Researcher: The target is an isochorismatase-like domain-containing protein.

Target sequence: MQNHHNKTALLVMDVQNGIVSRFAENEKVLLPFQKAVEAARRHNIPVIFVRVAFREGYPEISPRNKSFSAIAGLGGMTVSDASTQIHESVQPRPDEPIVTKLRFSAFAGSDLEVILRSRQIDTLILSGIATSGVVLSTLREAADKDFALTVLSDACLDHDPEVHRVLMEKVFPRQAEVLTVDDWIGTLD

Starting minibinder: GFSRPLSPGENLLLDAALPRHKELKAEARAAGISDAEFKRQFDALLDKVLPKFEPDFQRELKAEVFS

Predicted structure:
Amino acid sequence: MQNHHNKTALLVMDVQNGIVSRFAENEKVLLPFQKAVEAARRHNIPVIFVRVAFREGYPEISPRNKSFSAIAGLGGMTVSDASTQIHESVQPRPDEPIVTKLRFSAFAGSDLEVILRSRQIDTLILSGIATSGVVLSTLREAADKDFALTVLSDACLDHDPEVHRVLMEKVFPRQAEVLTVDDWIGTLD
Amino acid sequence: GFSRPLSPGENLLLDAALPRHKELKAEARAAGISDAEFKRQFDALLDKVLPKFEPDFQRELKAEVFS
């Protein structure tokens, strides 16, 4: 078993049915995520899937939180709802964890840190939806936790193309390598 | 569409609202509730959850949901 691959994980964050549904073409828009997952598997890099979901009754949601309390009022987004299941295009294997988080950061209210620590992972490859949501929050927190970071610029989606560009060009390079999926794969060979 | 880019929280709320509307509409039809009555019910639900948001966002989110 190669030790440098055991120290790296690919995070595929919030590629879940309800979030994916607002992008124009599921087949094309998810191709970079599929490519990253396939490459990680080929190179024995663990893939960890992340989703946002809540228990029935929303014990995890504070009335003080403007956005999440509105979601609790609507209903849905529970752990069993179709909207919170990982999209089939990136289908997790049985040995690939699915981490449920409760805020924007993948660490927030989740067992992600336990999984990373028990596997001695010190390097994260970040992908997900949205660039200004889960990706930004997770990247900042992971940097503060001393992870080495790469973010896959074409395996992150945002509804605001300018925010995506500014984050990838001006913000993320301060704390991470910013690579396309193809360039990242090139580093593995 | 929307008159300005949405924040991450606004996008997440819309990501929650669209599937919820679709799900509840299907349940309403199965229960014999007319589409017009369901629209009134869901509009009332949105009125309960949206007041903390800007008026333009509230109006535009409703337009998106009911389009």

Modeller: All structures and binding outcomes here are computed predictions, not measurements.

Researcher: In the binder, D15 touches target I19 and forms a salt bridge with target R22, while K52 meets target K66 and hydrogen-bonds to the target's P63 backbone. Is D15L+K52V bad news for binding?

Modeller: Yes, very bad news in the prediction. L15 still touches I19, but the salt bridge and hydrogen bond vanish, and V52 hardly reaches K66. Losing those polar links probably hurts. The starting design remains the running best.

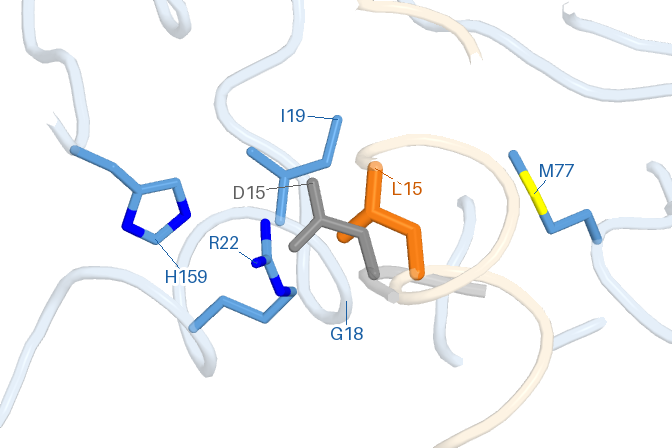
Binder D15L, old side chain gray and new orange, with target I19, R22 and H159 in blue. Throughout, dashed lines are the polar contacts of just the one model drawn; the text counts only contacts that most of the models share.

Researcher: Along the binder's first helix, L13 touches target A70, D15 pairs with target R22, and E23 lies near the like-charged target D81. Does L13A+D15V+E23A make the binder stickier?

Modeller: No, it is predicted to be less sticky. V15 rests against target G18 and R22, A13 only grazes target L74, and A23 has no stable partner. Any relief from repulsion seems too small to repay the lost salt bridge and packing.

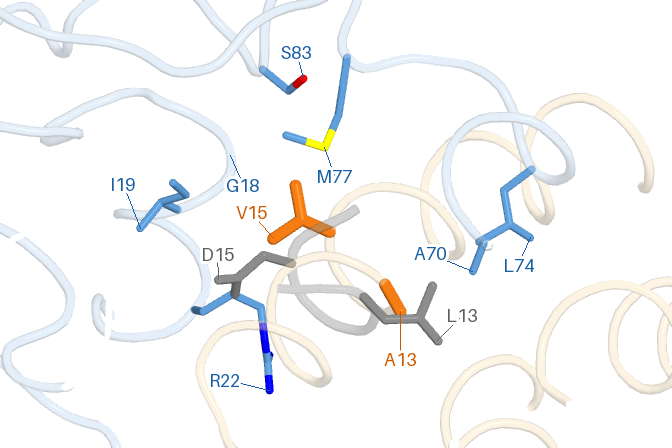
Binder D15V+L13A with target G18, R22, A70 and L74.

Researcher: Binder N11 hydrogen-bonds to target R22, A17 grazes target L74, and P19 touches target S83. Does N11E+A17L+P19I improve binding, or is it a liability?

Modeller: It's a large predicted liability. E11 forms a salt bridge with R22, L17 meets L74, and I19 meets target G18. However, N11's hydrogen bonds go, binder L12 leaves target F104, and binder A16 leaves target I71, which may outweigh the gains.

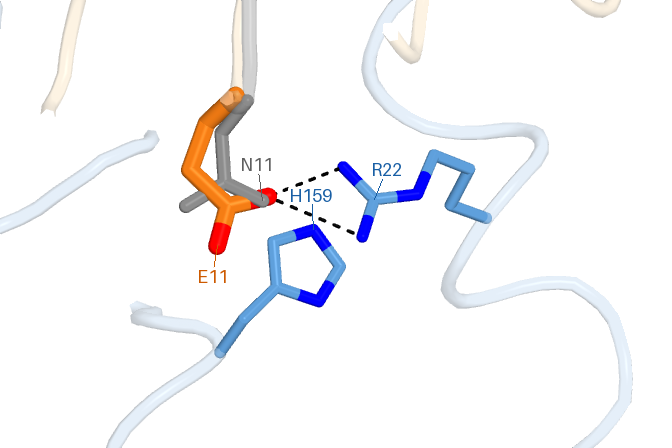
Binder N11E with target R22 and H159.

Researcher: Binder L18 lies against target R22, and E23 is near target D81. Is L18F+E23A bad news?

Modeller: Yes, predicted binding is weaker. F18 keeps the R22 contact, but binder P8, L13 and A16 lose target S132, A70 and I71, respectively. The bulkier ring may shift the helix, though its effect can't be separated from E23A's.

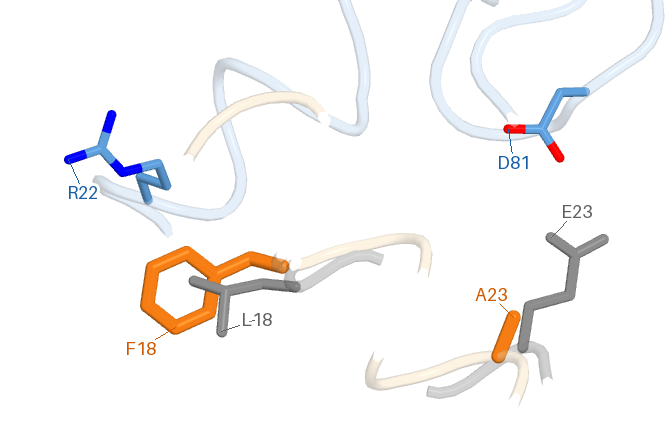
Binder L18F+E23A with target R22 and D81.

Researcher: Binder A17 and second-helix L46 both skim target L74, while P19 touches target S83. Is A17Y+P19L+L46Y stickier?

Modeller: No, far less sticky in the model. L19 keeps S83, but neither tyrosine gains a substantial contact, and packing against target I19, I71 and F104 is reduced. The added bulk may unsettle the first helix.

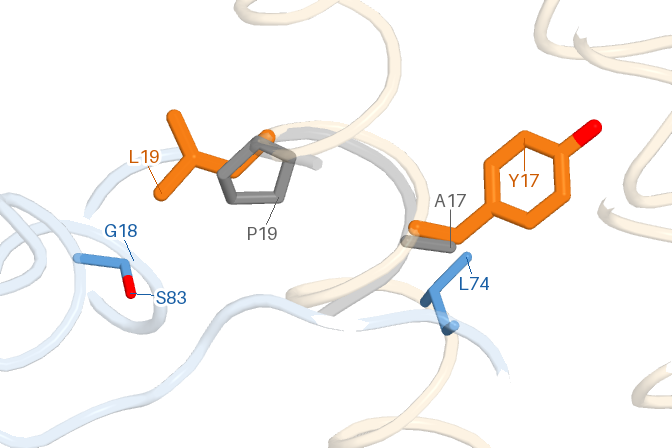
Binder P19L+A17Y with target G18, L74 and S83.

Researcher: F42 and L46, in the binder's second helix, scarcely reach target L74. Is F42Y+L46A an improvement or a liability?

Modeller: A serious predicted liability. Y42 still only skims L74, and A46 makes no lasting contact. The interface contacts don't explain the drop; these positions might support the binder's own fold.

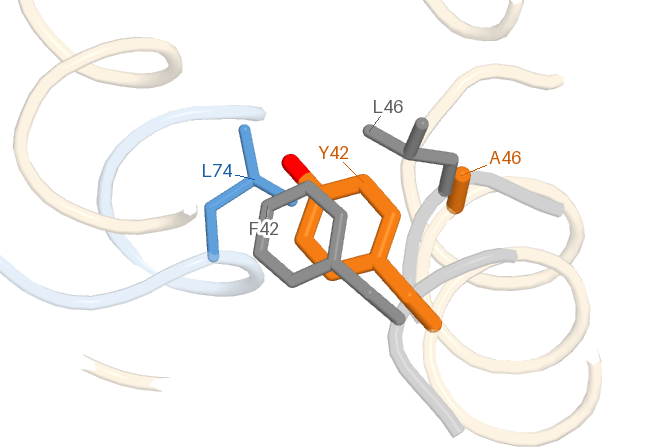
Binder F42Y+L46A with target L74.

Researcher: Binder loop residue P5 touches target D160, D15 pairs with target R22, and L45 leans on target L74. Is P5K+D15N+L45I bad news for binding?

Modeller: Yes, predicted binding falls sharply. K5 and I45 keep those partners, and N15 hydrogen-bonds to R22. A neutral amide may be a poor replacement for the charged carboxylate, although contacts with target F104 and I71 are lost too.

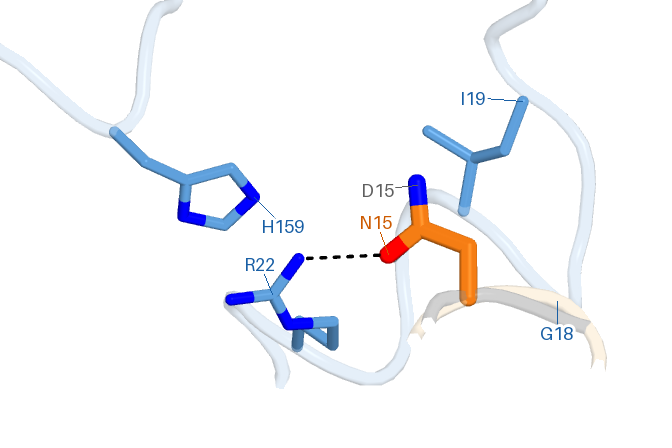
Binder D15N with target I19, R22 and H159.

Researcher: Binder A16 nestles against target I71 and M77, A17 grazes target L74, and F53 touches target K66 and A70. Does A16D+A17I+F53Y make it stickier?

Modeller: No, less sticky by prediction. I17 reaches L74 and Y53 hydrogen-bonds to K66's backbone, but D16 puts a charge against the nonpolar I71 and M77. Stripping water from that charge is probably costly.

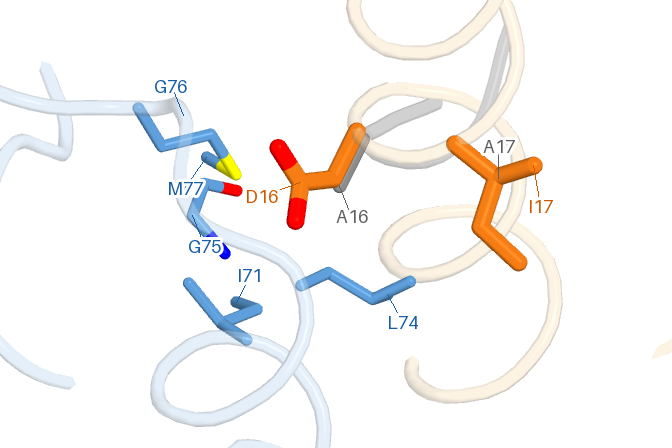
Binder A16D+A17I with target I71, L74 and M77.

Researcher: Still in the starting binder, L13 touches target A70, K52 contacts target P63 and K66, and F53 touches K66 and A70. Does L13V+K52G+F53L improve binding, or is it a liability?

Modeller: It improves predicted binding, and all three substitutions carry forward in the new running best. V13 touches target S67 as well as A70, L53 keeps K66, and G52 hardly engages. Smaller side chains may fit this target helix better, though none can be credited alone. The P63 hydrogen bond looks dispensable, pointing to D15L as the likelier problem in D15L+K52V.

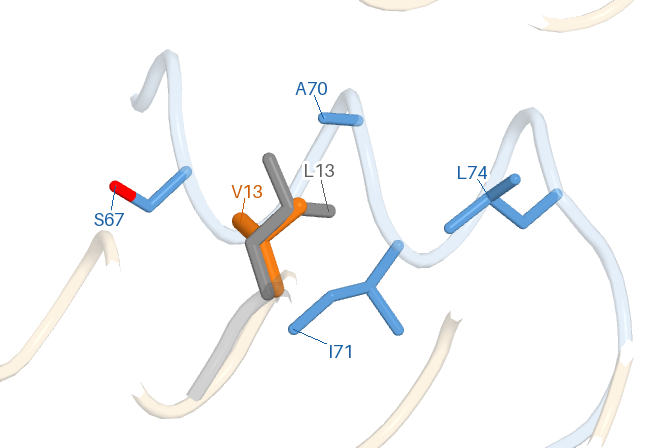
Binder L13V with target S67, A70, I71 and L74.

Researcher: Binder L12 sits among target F68, I71 and F104, and D15 pairs with target R22. Is L12V+D15H bad news?

Modeller: Yes, it is predicted to bind far worse than the running best. V12 keeps those neighbours, while H15 trades the salt bridge for a hydrogen bond. Binder N11 also loses its backbone hydrogen bond to R22, so a weakened hold on that arginine is a plausible cause.

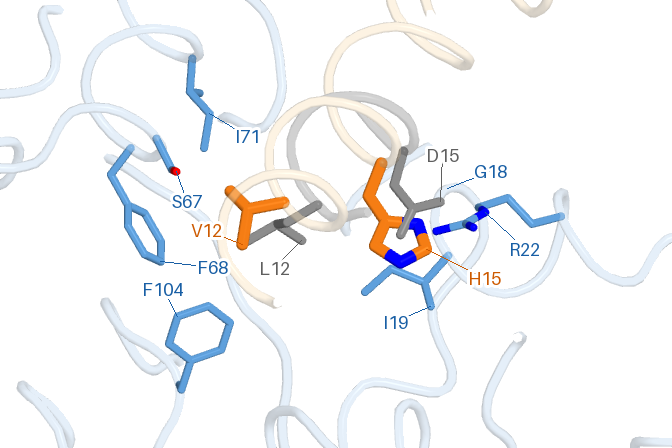
Binder L12V+D15H with target R22, F68, I71 and F104.

Researcher: Binder L14 touches target R22, A16 faces target I71 and M77, and L46 skims target L74. Is L14F+A16I+L46I stickier?

Modeller: No, it is expected to be far less sticky. The binder has no reliable placement, so its contacts can't be read. Crowding by isoleucine at position 16 is only a guess.

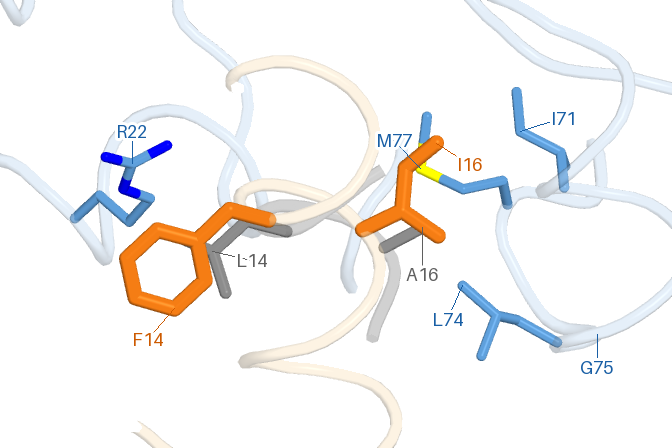
Binder A16I+L14F with target R22, I71 and M77.

Researcher: Binder P8 rests on target F104 and S132, L12 on target F68, I71 and F104, and V49 on target G73 and L74. Does P8F+L12Y+V49Q help, or is it a liability?

Modeller: It's a major liability in the model. F8 and Q49 keep those partners, while Y12 loses I71 and hydrogen-bonds to target K101. Contacts elsewhere with target H159, A70 and L74 slip, suggesting that the larger rings displace the helix.

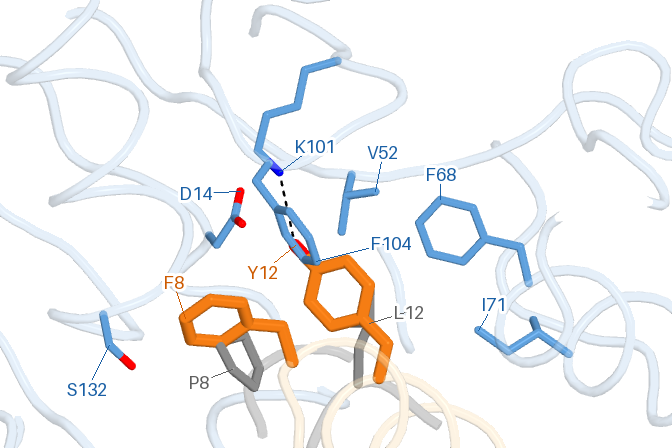
Binder L12Y+P8F with target F68, K101, F104 and S132.

Researcher: Binder P5 touches target D160, and L12 occupies that same hydrophobic patch. Is P5R+L12W bad news for binding?

Modeller: Yes, predicted binding is much weaker. Yet R5 forms a salt bridge with D160, and W12 adds target V52, S67 and M77 to its neighbours. Binder P8 loses target F104, and V13 loses target S67 and A70, so tryptophan may gain its contacts at the expense of the surrounding fit.

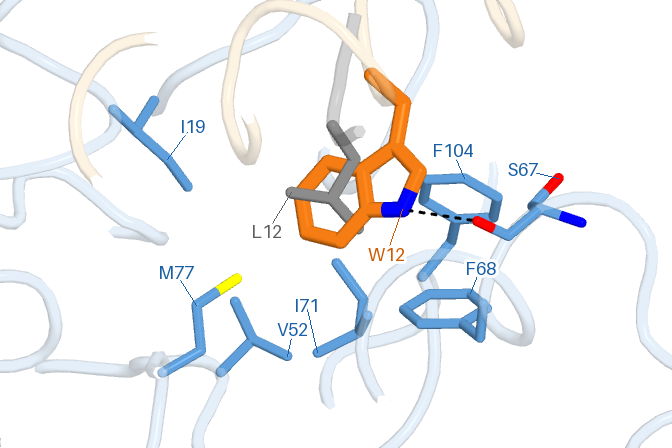
Binder L12W with target V52, S67, F68, I71, M77 and F104.

Researcher: Binder E10 only brushes target S67, while D15 contacts target I19 and R22. Does E10D+D15Y make the binder stickier?

Modeller: No, much less sticky as modelled. D10 stays peripheral, and Y15 lies against target I19, R22 and F23. That packing apparently can't replace the salt bridge and binder N11's backbone hydrogen bond to R22, both of which disappear.

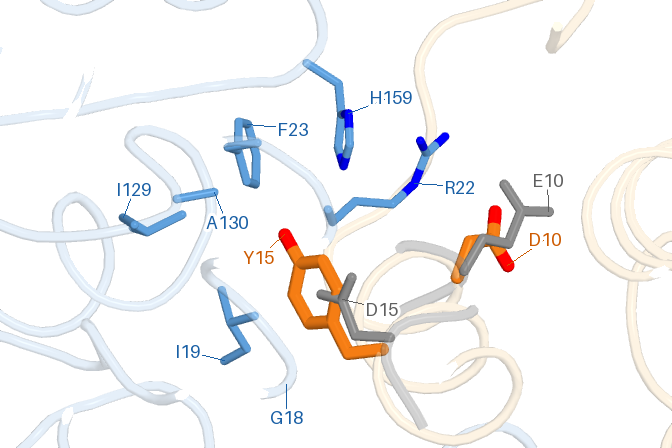
Binder D15Y+E10D with target I19, R22 and F23.

Researcher: Binder P19 touches target S83, and P51, in the second helix, has no consistent target contact. Does P19V+P51A improve binding, or is it a liability?

Modeller: It improves predicted binding and becomes the running best. V19 keeps S83 and binder P8 gains target G133, though L12 loses target I71 and D15 loses target I19. The contacts offer no clear explanation. Proline lacks the backbone NH used in helical hydrogen bonds, so replacing it may steady the helices.

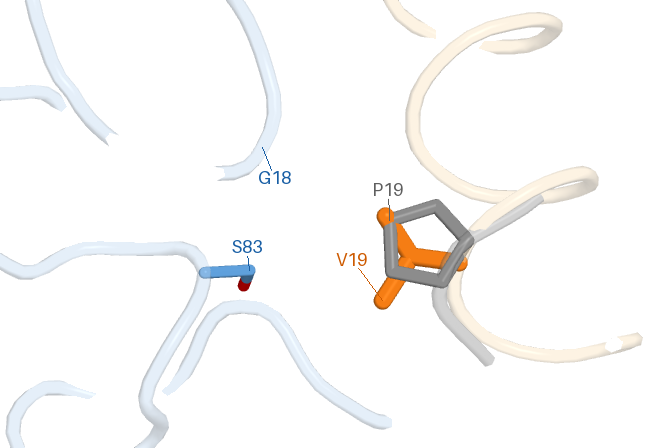
Binder P19V with target G18 and S83.

Researcher: Binder L14 leans on target R22, while A17 and G52 just brush target L74 and K66, respectively. Is L14F+A17I+G52T bad news?

Modeller: Yes, predicted binding is weaker than for the running best. F14 keeps R22, I17 packs against L74, and T52 stays marginal. Binder A16, V19 and L53 lose target I71, S83 and K66, respectively, while other contacts form, so the extra bulk may reseat the binder less favorably.

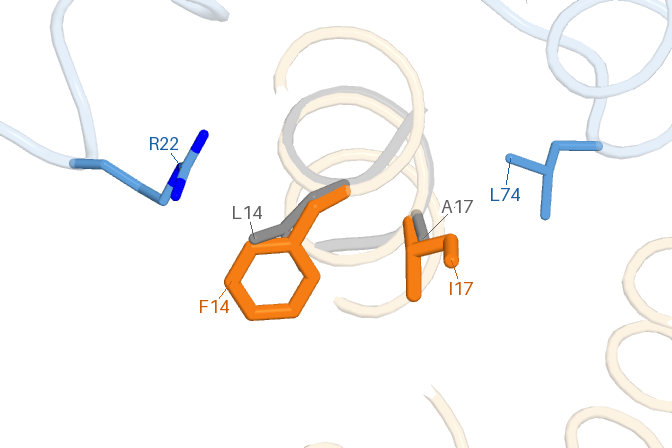
Binder L14F+A17I with target R22 and L74.

Researcher: Which design is best overall?

Modeller: The one combining L13V+K52G+F53L with P19V+P51A. It is predicted to bind better than the start, with a confidently modelled interface.

Its sequence is: GFSRPLSPGENLVLDAALVRHKELKAEARAAGISDAEFKRQFDALLDKVLAGLEPDFQRELKAEVFS

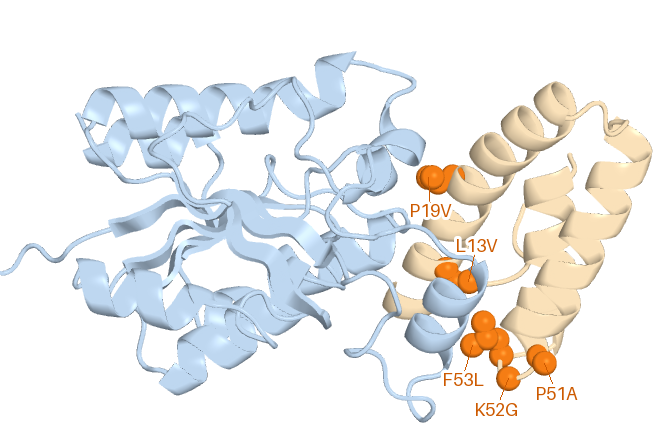
The final complex, with the target pale blue, the binder pale orange, and side chains that differ from the start as orange spheres.

Researcher: What does this target want from a binder?

Modeller: The predictions favor a first helix that surrounds target R22, with binder D15 supplying a negative charge, N11 hydrogen bonds, and L14 and L18 nonpolar packing. They also favor modestly sized nonpolar residues nearby: binder P8 against target F104, S132 and G133, L12 against target I19, F68 and F104, V13 against target S67 and A70, and a small A16 against target I71.

Around that core, binder P5 meets target D160, V19 meets target S83, and R20 hydrogen-bonds to the target's L74 backbone. Binder V49 covers target G73 and L74, and L53 touches target K66. Neither the prolines at binder positions 19 and 51 nor the lysine at 52 appears necessary.

The predictions disfavor designs that replace binder D15 or L12, put charge or bulk at 16, enlarge 17, or alter L46. These substitutions all come alongside others, so each individual preference is an inference. Overall, keeping the salt bridge to target R22 and a compact nonpolar fit is favored over adding contacts with larger side chains.